# Fitting a nanobody to a bacterial PIN domain

How can a binder cover exposed leucines and prolines while also satisfying the glutamates, arginines and bare backbone between them? That is the problem posed by this site, a patch made mostly of helices and loops on a bacterial PIN domain-containing protein. The binder is a 121-residue nanobody (VHH).

Target sequence: MGRRYLLDTHVLIWALTEPERLSPRVRALLEDPDTPLLVSSASAWEMATKHRLGKLSGAEAVLEGLEGHLSRLGAEELPIRLAHALLAGRLPGEQRDPFDRILAAQSLVEGLVLLTTDRAFPSFGVETLW

Starting nanobody: EVQLLESGGGLVQPGGSLRLSCAASGFTRNLGIRSWVRQAPGKGPEWVSGIKSLIQITYYADSVKGRFTISRDNSKNTLYLQMNSLRAEDTAVYYCARVWRDDDGFLIDYRGQGTLVTVSS

Co-folded model of the target and the binder:
């Protein structure tokens, strides 16, 4: 039995396009075929939104065929459930990014370890790894 | 354990074609760049072509663009290099490898034993 891991949006992008930017620890974990990996619907929403707004250059290759990319990575989609959304809105603190709040909420509700470099997540009480 | 086995090398005349294959075992999640690297006698290794494993975008060195094509079969366990319009300067041992980019170029993480390609009249 092992821990289940949720990728934040930047880690997902790096795994798909620039895995050299991942820490050695995270790379080894992602390359282990027995590691349960999850990717939130929120990350797809975040990437598509930022691409449409011109804030995510070079993202077309990631968005095009994203389901296939996730399948090759071996990651399972984590849909946003009511409990995730309610907690995301209720989390204390100054973080206003709704995508990050959803990821934090999903991590807490589902007991996941969030793969991220972002120091804002531990302030929500989320267990993180990098 | 990761194992890479190259095949398909041989002797060919200038202008000819060869198709190299690389069978891989032990890979189930490969994040790196699946690549062909070649080494001519007395020279250092030269990166030839690569494919990012997950998004499947292909890349080529300028010296081989338009002549070589990298591909994978649907099983994801075999990497190919189709080499057309071969020239004497393509003579080298060709290695299948996993490659990472760094600030100064690329690092070869794993490679096989290689397959010799000789282009000669």
């Amino acid at each position: 039995m092992g821990r289940r891991y949720l990728l934040d949006t930047h880690v997902l992008i790096w795994a798909l396009t620039e895995p050299e930017r991942l820490s050695p620890r995270v790379r080894a974990l992602l390359e282990d075929p027995d590691t349960p990996l999850l990717v939130s619907s929120a990350s797809a929403w975040e990437m598509a939104t930022k691409h449409r707004l011109g804030k995510l250059s070079g993202a077309e290759a990631v968005l095009e065929g994203l389901e296939g990319h996730l399948s090759r990575l071996g990651a399972e989609e984590l849909p946003i459930r009511l409990a995730h959304a309610l907690l995301a809105g209720r989390l204390p603190g100054e973080q206003r990014d709704p995508f990050d709040r959803i990821l934090a909420a999903q991590s807490l509700v589902e007991g996941l370890v969030l793969l991220t470099t972002d120091r804002a997540f531990p302030s929500f009480g989320v267990e993180t790894l990098w | 354990e990761v194992q890479l086995l190259e095949s398909g090398g041989g002797l060919v005349q200038p202008g000819g074609s060869l198709r190299l294959s690389c069978a891989a075992s032990g890979f189930t999640r490969n994040l790196g760049i699946r690549s062909w690297v070649r080494q001519a006698p007395g020279k250092g290794p030269e990166w030839v072509s690569g494919i990012k494993s997950l998004i499947q975008i292909t890349y080529y060195a300028d010296s081989v663009k338009g002549r070589f094509t990298i591909s994978r079969d649907n099983s994801k366990n075999t990497l190919y290099l189709q080499m057309n319009s071969l020239r004497a300067e393509d003579t080298a041992v060709y290695y299948c490898a996993r490659v990472w980019r760094d600030d100064d170029g690329f690092l070869i993480d794993y490679r096989g034993q290689g397959t010799l390609v000789t282009v000669s009249s």

All structures and outcomes here come from computation, not measurement. Numbering runs sequentially along each chain rather than following an antibody scheme. Every substitution is in the binder, and each mutant is compared with the running best, initially the starting nanobody.

## 1. K52R

Q: Lys52 in CDR2 hydrogen-bonds to the backbone of target Thr17. Does K52R raise binding?

A: It does, in the prediction, and the mutant becomes the running best. Arg52 keeps that bond, rests against target Pro19 and forms a salt bridge with target Glu20, probably because its broad guanidinium group reaches further than lysine's amine.

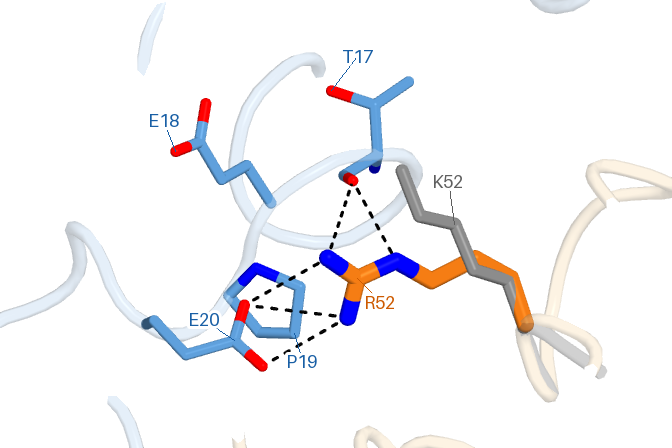
K52R beside target Thr17, Glu18, Pro19 and Glu20, with the old side chain gray, the new one orange and target residues blue. In every panel, a dashed line is a polar contact in that particular model; the text follows the consensus of the predictions, so the two can differ.

## 2. Q56L

Q: Gln56 in CDR2 has no stable target contact in the running best. Should I worry that Q56L might wreck binding?

A: No, it seems to leave predicted binding alone. Leucine finds no lasting partner either, and Gln56 stays.

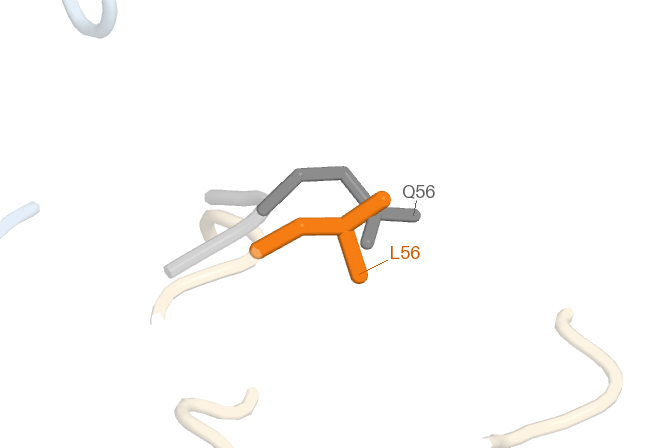
Q56L, with no target residue near enough to draw.

## 3. W100Q

Q: Trp100 in CDR3 lies against target Pro19, Glu20 and Arg27. Would the W100Q mutant bind less well than the running best?

A: Yes, it is predicted to bind far less well. No reliable bound arrangement emerges, so its contacts are unknown. Glutamine presumably cannot replace the broad indole surface.

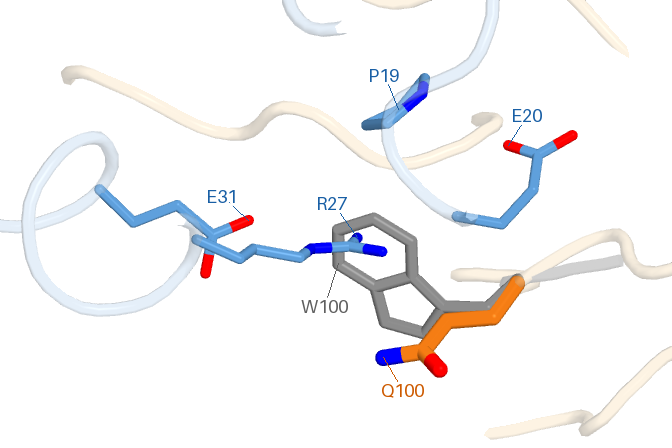
W100Q with target Pro19, Glu20, Arg27 and Glu31.

## 4. W100Y

Q: W100Y puts a smaller aromatic in place of the indole covering target Pro19, Glu20 and Arg27. Characterise its effect on binding.

A: Unfavourable: modelled binding suffers greatly. Again the binder cannot be placed with confidence, suggesting that aromatic character alone is not enough.

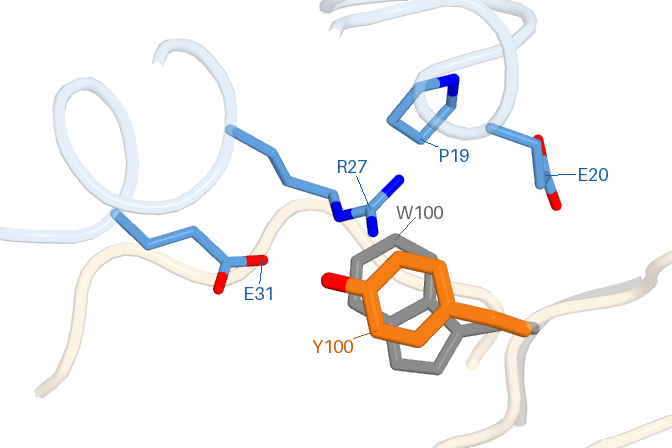
W100Y with target Pro19, Glu20, Arg27 and Glu31.

## 5. S53G

Q: Ser53 in CDR2 only grazes target Arg72. Evaluate the effect of S53G on affinity.

A: Predicted affinity decreases sharply, and the complex becomes uncertain. So slight a contact does not explain this; glycine may make the loop too flexible.

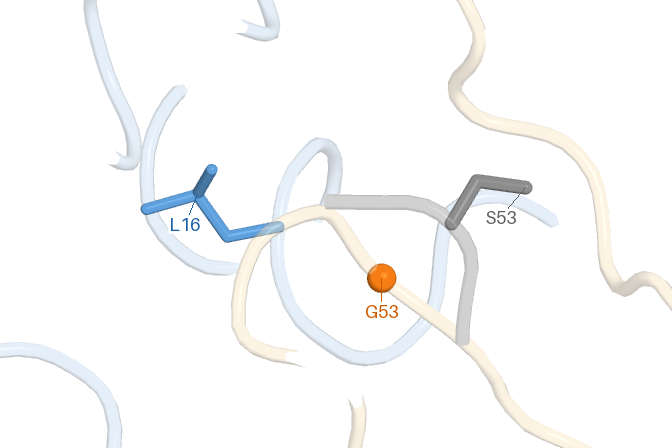
S53G overlaid on the earlier design's pose, with target Leu16.

## 6. R29P

Q: Arg29 in CDR1 hydrogen-bonds to the target backbone at Asp32, Thr35, Leu73 and Gly74, and touches neighbours including Pro33 and Leu37. Would R29P count as affinity-maturing?

A: No, it erodes predicted affinity. Pro29 touches only target Glu31 and Leu73, and binder Thr28 loses contact with target Pro33. The likely cost is that proline cannot donate hydrogen bonds to backbone carbonyls.

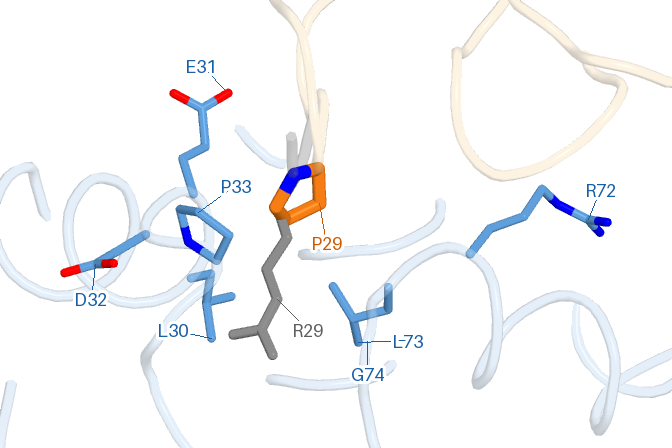
R29P among target Leu30, Glu31, Asp32, Pro33, Arg72, Leu73 and Gly74.

## 7. R34M

Q: Arg34 in CDR1 makes no persistent target contact. Say whether R34M raises binding.

A: It does, as computed, and Met34 joins Arg52 in the running best. Methionine has no regular target partner either. Binder Ile55 gains contact with target Thr17, while binder Arg29 and Leu31 give up some contact. These shifts do not clearly explain the gain, which may be indirect.

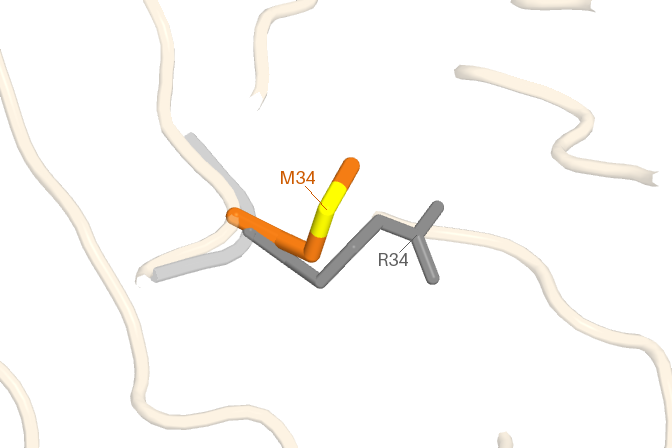
R34M, with no target residue close enough to show.

## 8. R52S

Q: Arg52 engages target Thr17, Pro19 and Glu20. Is there reason to fear that R52S harms binding?

A: Yes, binding is predicted to worsen. Ser52 merely brushes target Leu16 and offers no charge for the salt bridge. Binder Ile33 and Tyr59 pick up target Pro19 and Thr17 respectively, apparently without making up the loss.

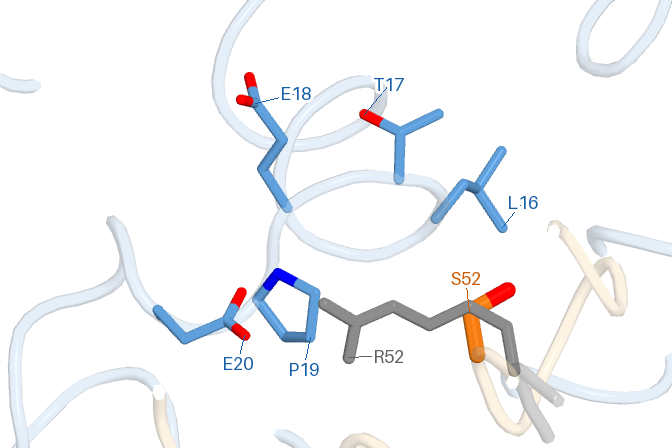
R52S with target Leu16, Thr17, Glu18, Pro19 and Glu20.

## 9. R101F

Q: Arg101 in CDR3 leans on target Glu20 and hydrogen-bonds to it through the binder backbone. Would the R101F mutant bind less well than the running best?

A: Yes, much less well, by prediction. Phe101 keeps the backbone bond but loses the packing. Removing a positive charge near a glutamate may also matter.

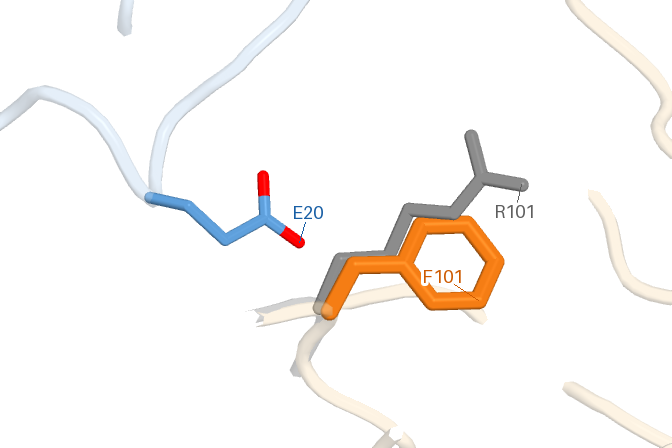
R101F beside target Glu20.

## 10. W100Y

Q: With Met34 in the binder, Trp100 touches target Pro19, Glu20, Arg27 and Glu31. Characterise the effect of W100Y in this setting.

A: Unfavourable: computed binding suffers. On the target, Tyr100 retains Glu20 and Arg27 and hydrogen-bonds to Glu31, but loses Pro19. The polar bond seems a poor trade for the larger ring system.

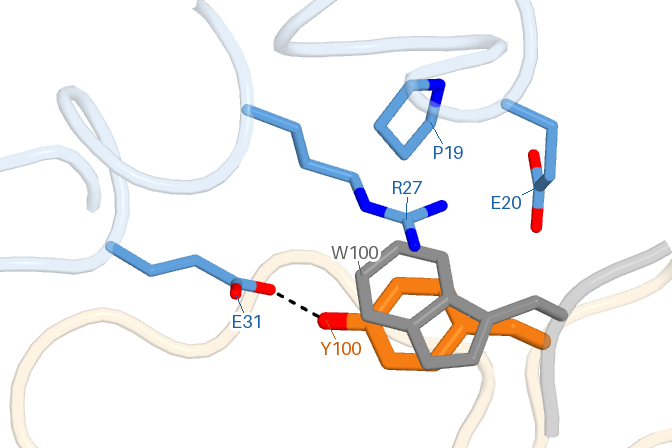
W100Y near target Pro19, Glu20, Arg27 and Glu31.

## 11. R101Y

Q: Arg101 has both side-chain packing and a backbone hydrogen bond with target Glu20. Evaluate the effect of R101Y on affinity.

A: Modelled affinity decreases steeply. Tyr101 scarcely reaches that glutamate, and the binder shifts, with its Arg29, Ile55 and Trp100 each losing some contact. A rigid ring probably fits less well here than a flexible, positive side chain.

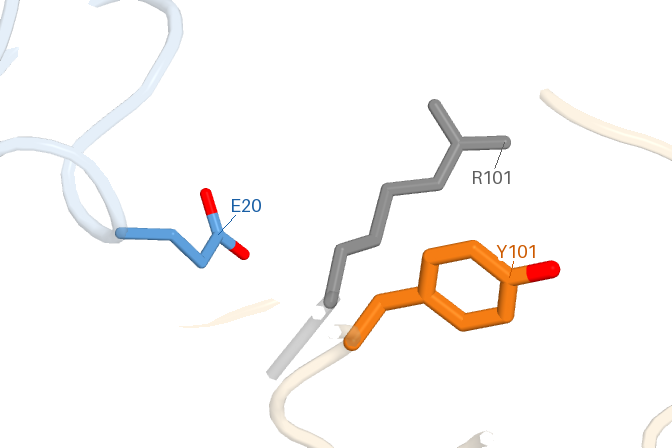
R101Y beside target Glu20.

## 12. I55V

Q: Ile55 in CDR2 nestles among target Leu16, Thr17, Ala61, Val62 and His69. Would I55V mature affinity?

A: No, predicted affinity stays flat, and Ile55 is retained. Valine keeps all these partners except Val62, so a slightly smaller branched hydrophobe appears sufficient.

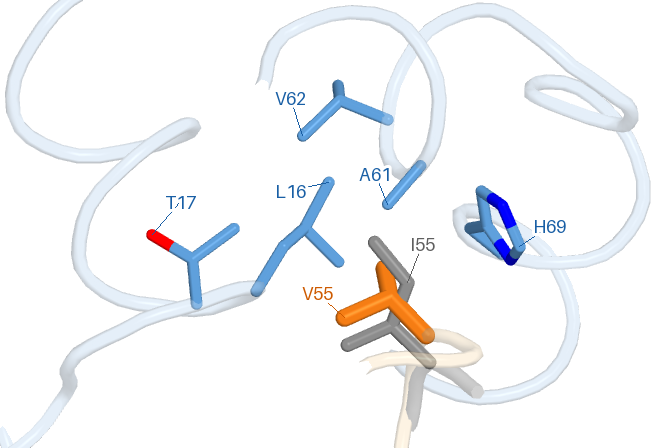
I55V among target Leu16, Thr17, Ala61, Val62 and His69.

## 13. R52K

Q: Arg52 contacts target Thr17 and Pro19 and pairs with target Glu20. Say whether R52K raises binding.

A: It doesn't; it lowers predicted binding greatly. Lys52 holds on to target Thr17 but loses the proline contact and the salt bridge. Positive charge seemingly needs arginine's reach and shape to be useful here.

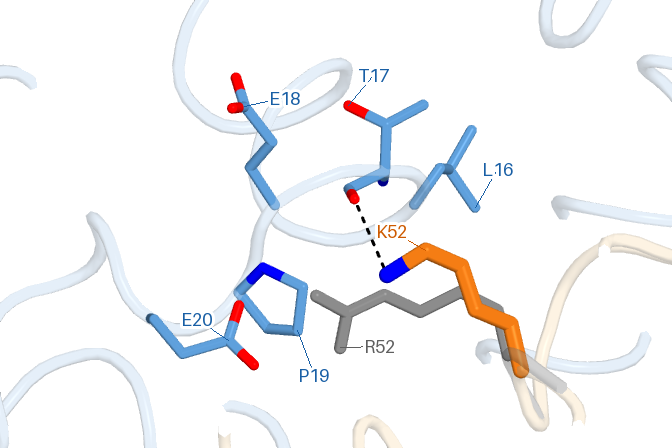
R52K with target Leu16, Thr17, Glu18, Pro19 and Glu20.

## 14. I57E

Q: Ile57 in CDR2 rests on target Thr17. Should I worry that I57E might wreck binding?

A: No, it is expected to enhance binding, and Glu57 enters the running best. It only skims target Ala61. Binder Gln56 now meets target Arg72, while binder Leu31 and Trp100 lose contact with target Glu31. The contacts leave the gain unexplained, though glutamate may suit a position at the watery rim of the interface.

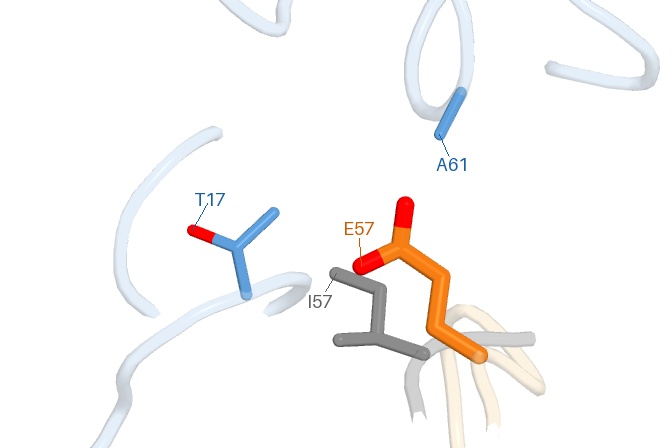
I57E with target Thr17 and Ala61.

## 15. R101Y

Q: With Glu57 in the binder, Arg101 still lies against target Glu20. Would the R101Y mutant bind less well than this running best?

A: Yes, it is modelled to bind less well. Tyr101 keeps the backbone hydrogen bond but not the packing, which again suggests that the arginine side chain itself contributes.

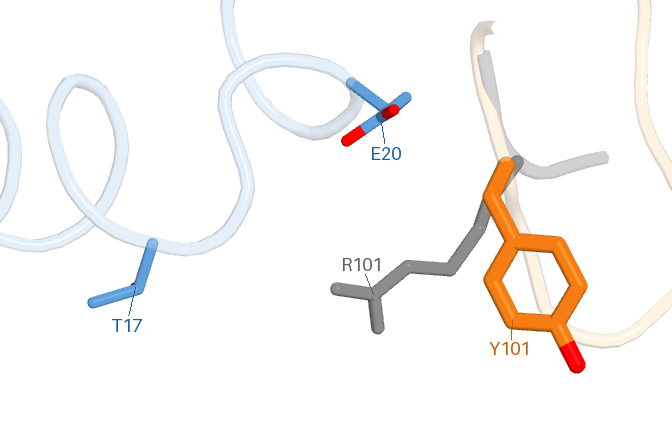
R101Y with target Thr17 and Glu20.

## 16. D102I

Q: Asp102 in CDR3 has no consistent target partner. Characterise the effect of D102I on binding.

A: Neutral: predicted binding is essentially unaltered, and Asp102 stays. Isoleucine does not engage the target either, probably explaining why such different chemistry is tolerated.

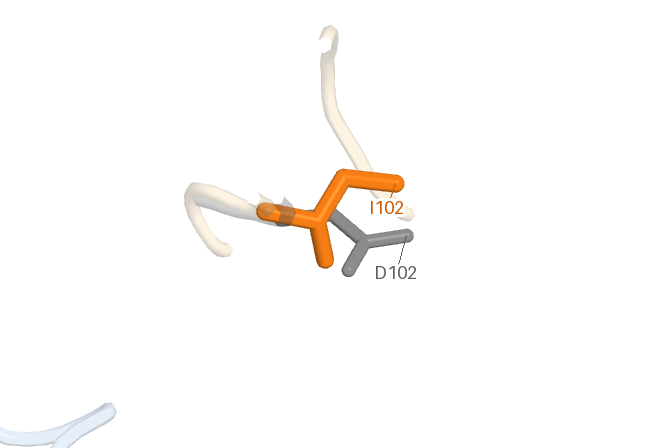
D102I, with no target residue within drawing range.

## 17. W100Y

Q: In the running best, Trp100 now covers target Pro19, Glu20 and Arg27. Evaluate the effect of W100Y on affinity.

A: Computed affinity decreases, although Tyr100 keeps those partners and hydrogen-bonds to target Glu31. Binder Leu31 gains target Ala15, while binder Arg29 loses target Pro33. Tyrosine may touch the same residues yet cover them less fully.

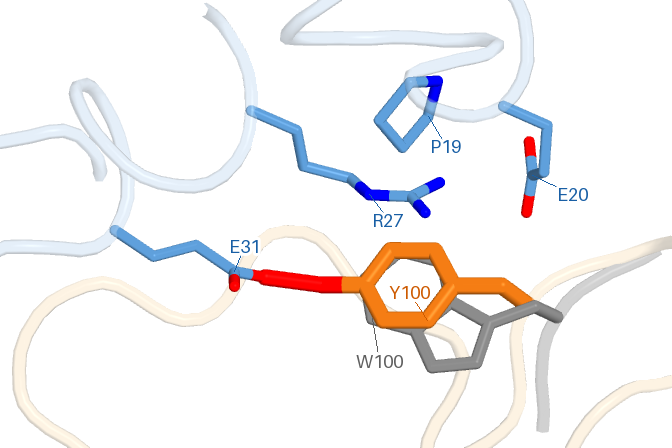
W100Y against target Pro19, Glu20, Arg27 and Glu31.

## The overall best and what this target wants

The best design is K52R+R34M+I57E. It is predicted to bind far better than the start, with a confidently modelled interface.

Final nanobody: EVQLLESGGGLVQPGGSLRLSCAASGFTRNLGIMSWVRQAPGKGPEWVSGIRSLIQETYYADSVKGRFTISRDNSKNTLYLQMNSLRAEDTAVYYCARVWRDDDGFLIDYRGQGTLVTVSS

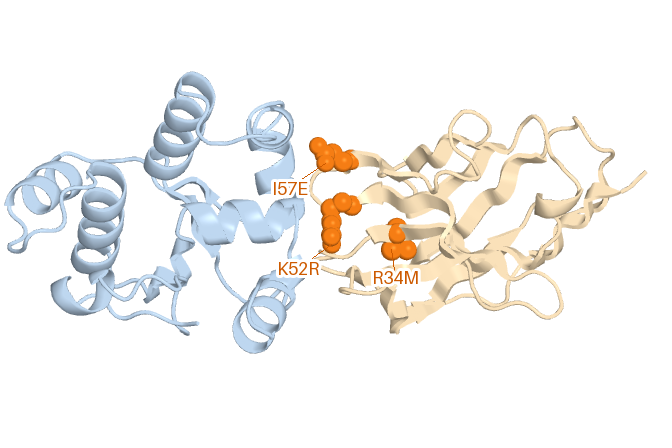
The final complex, with the target pale blue, the binder pale orange and the side chains of K52R+R34M+I57E as orange spheres.

The predictions favor a binder that surrounds target Pro19 and Glu20. That calls for arginine at binder position 52 for packing and a salt bridge, tryptophan at 100 for broad coverage, and arginine at 101 alongside the glutamate. They also favor arginine at 29 to donate hydrogen bonds to the target backbone, and accept either isoleucine or valine at 55.

In the final model, binder Leu31 and Leu54 cover target leucines and binder Arg98 pairs with target Glu31, though no mutant tests these positions. Binder Met34 and Glu57 are preferred despite little direct contact, while positions 56 and 102 tolerate the hydrophobic residues tried.

The predictions argue against proline at binder position 29, lysine or serine at 52, glycine at 53, glutamine or tyrosine at 100, and phenylalanine or tyrosine at 101. Around target Pro19 and Glu20, a side chain appears to need the right size and shape as well as the right chemical class.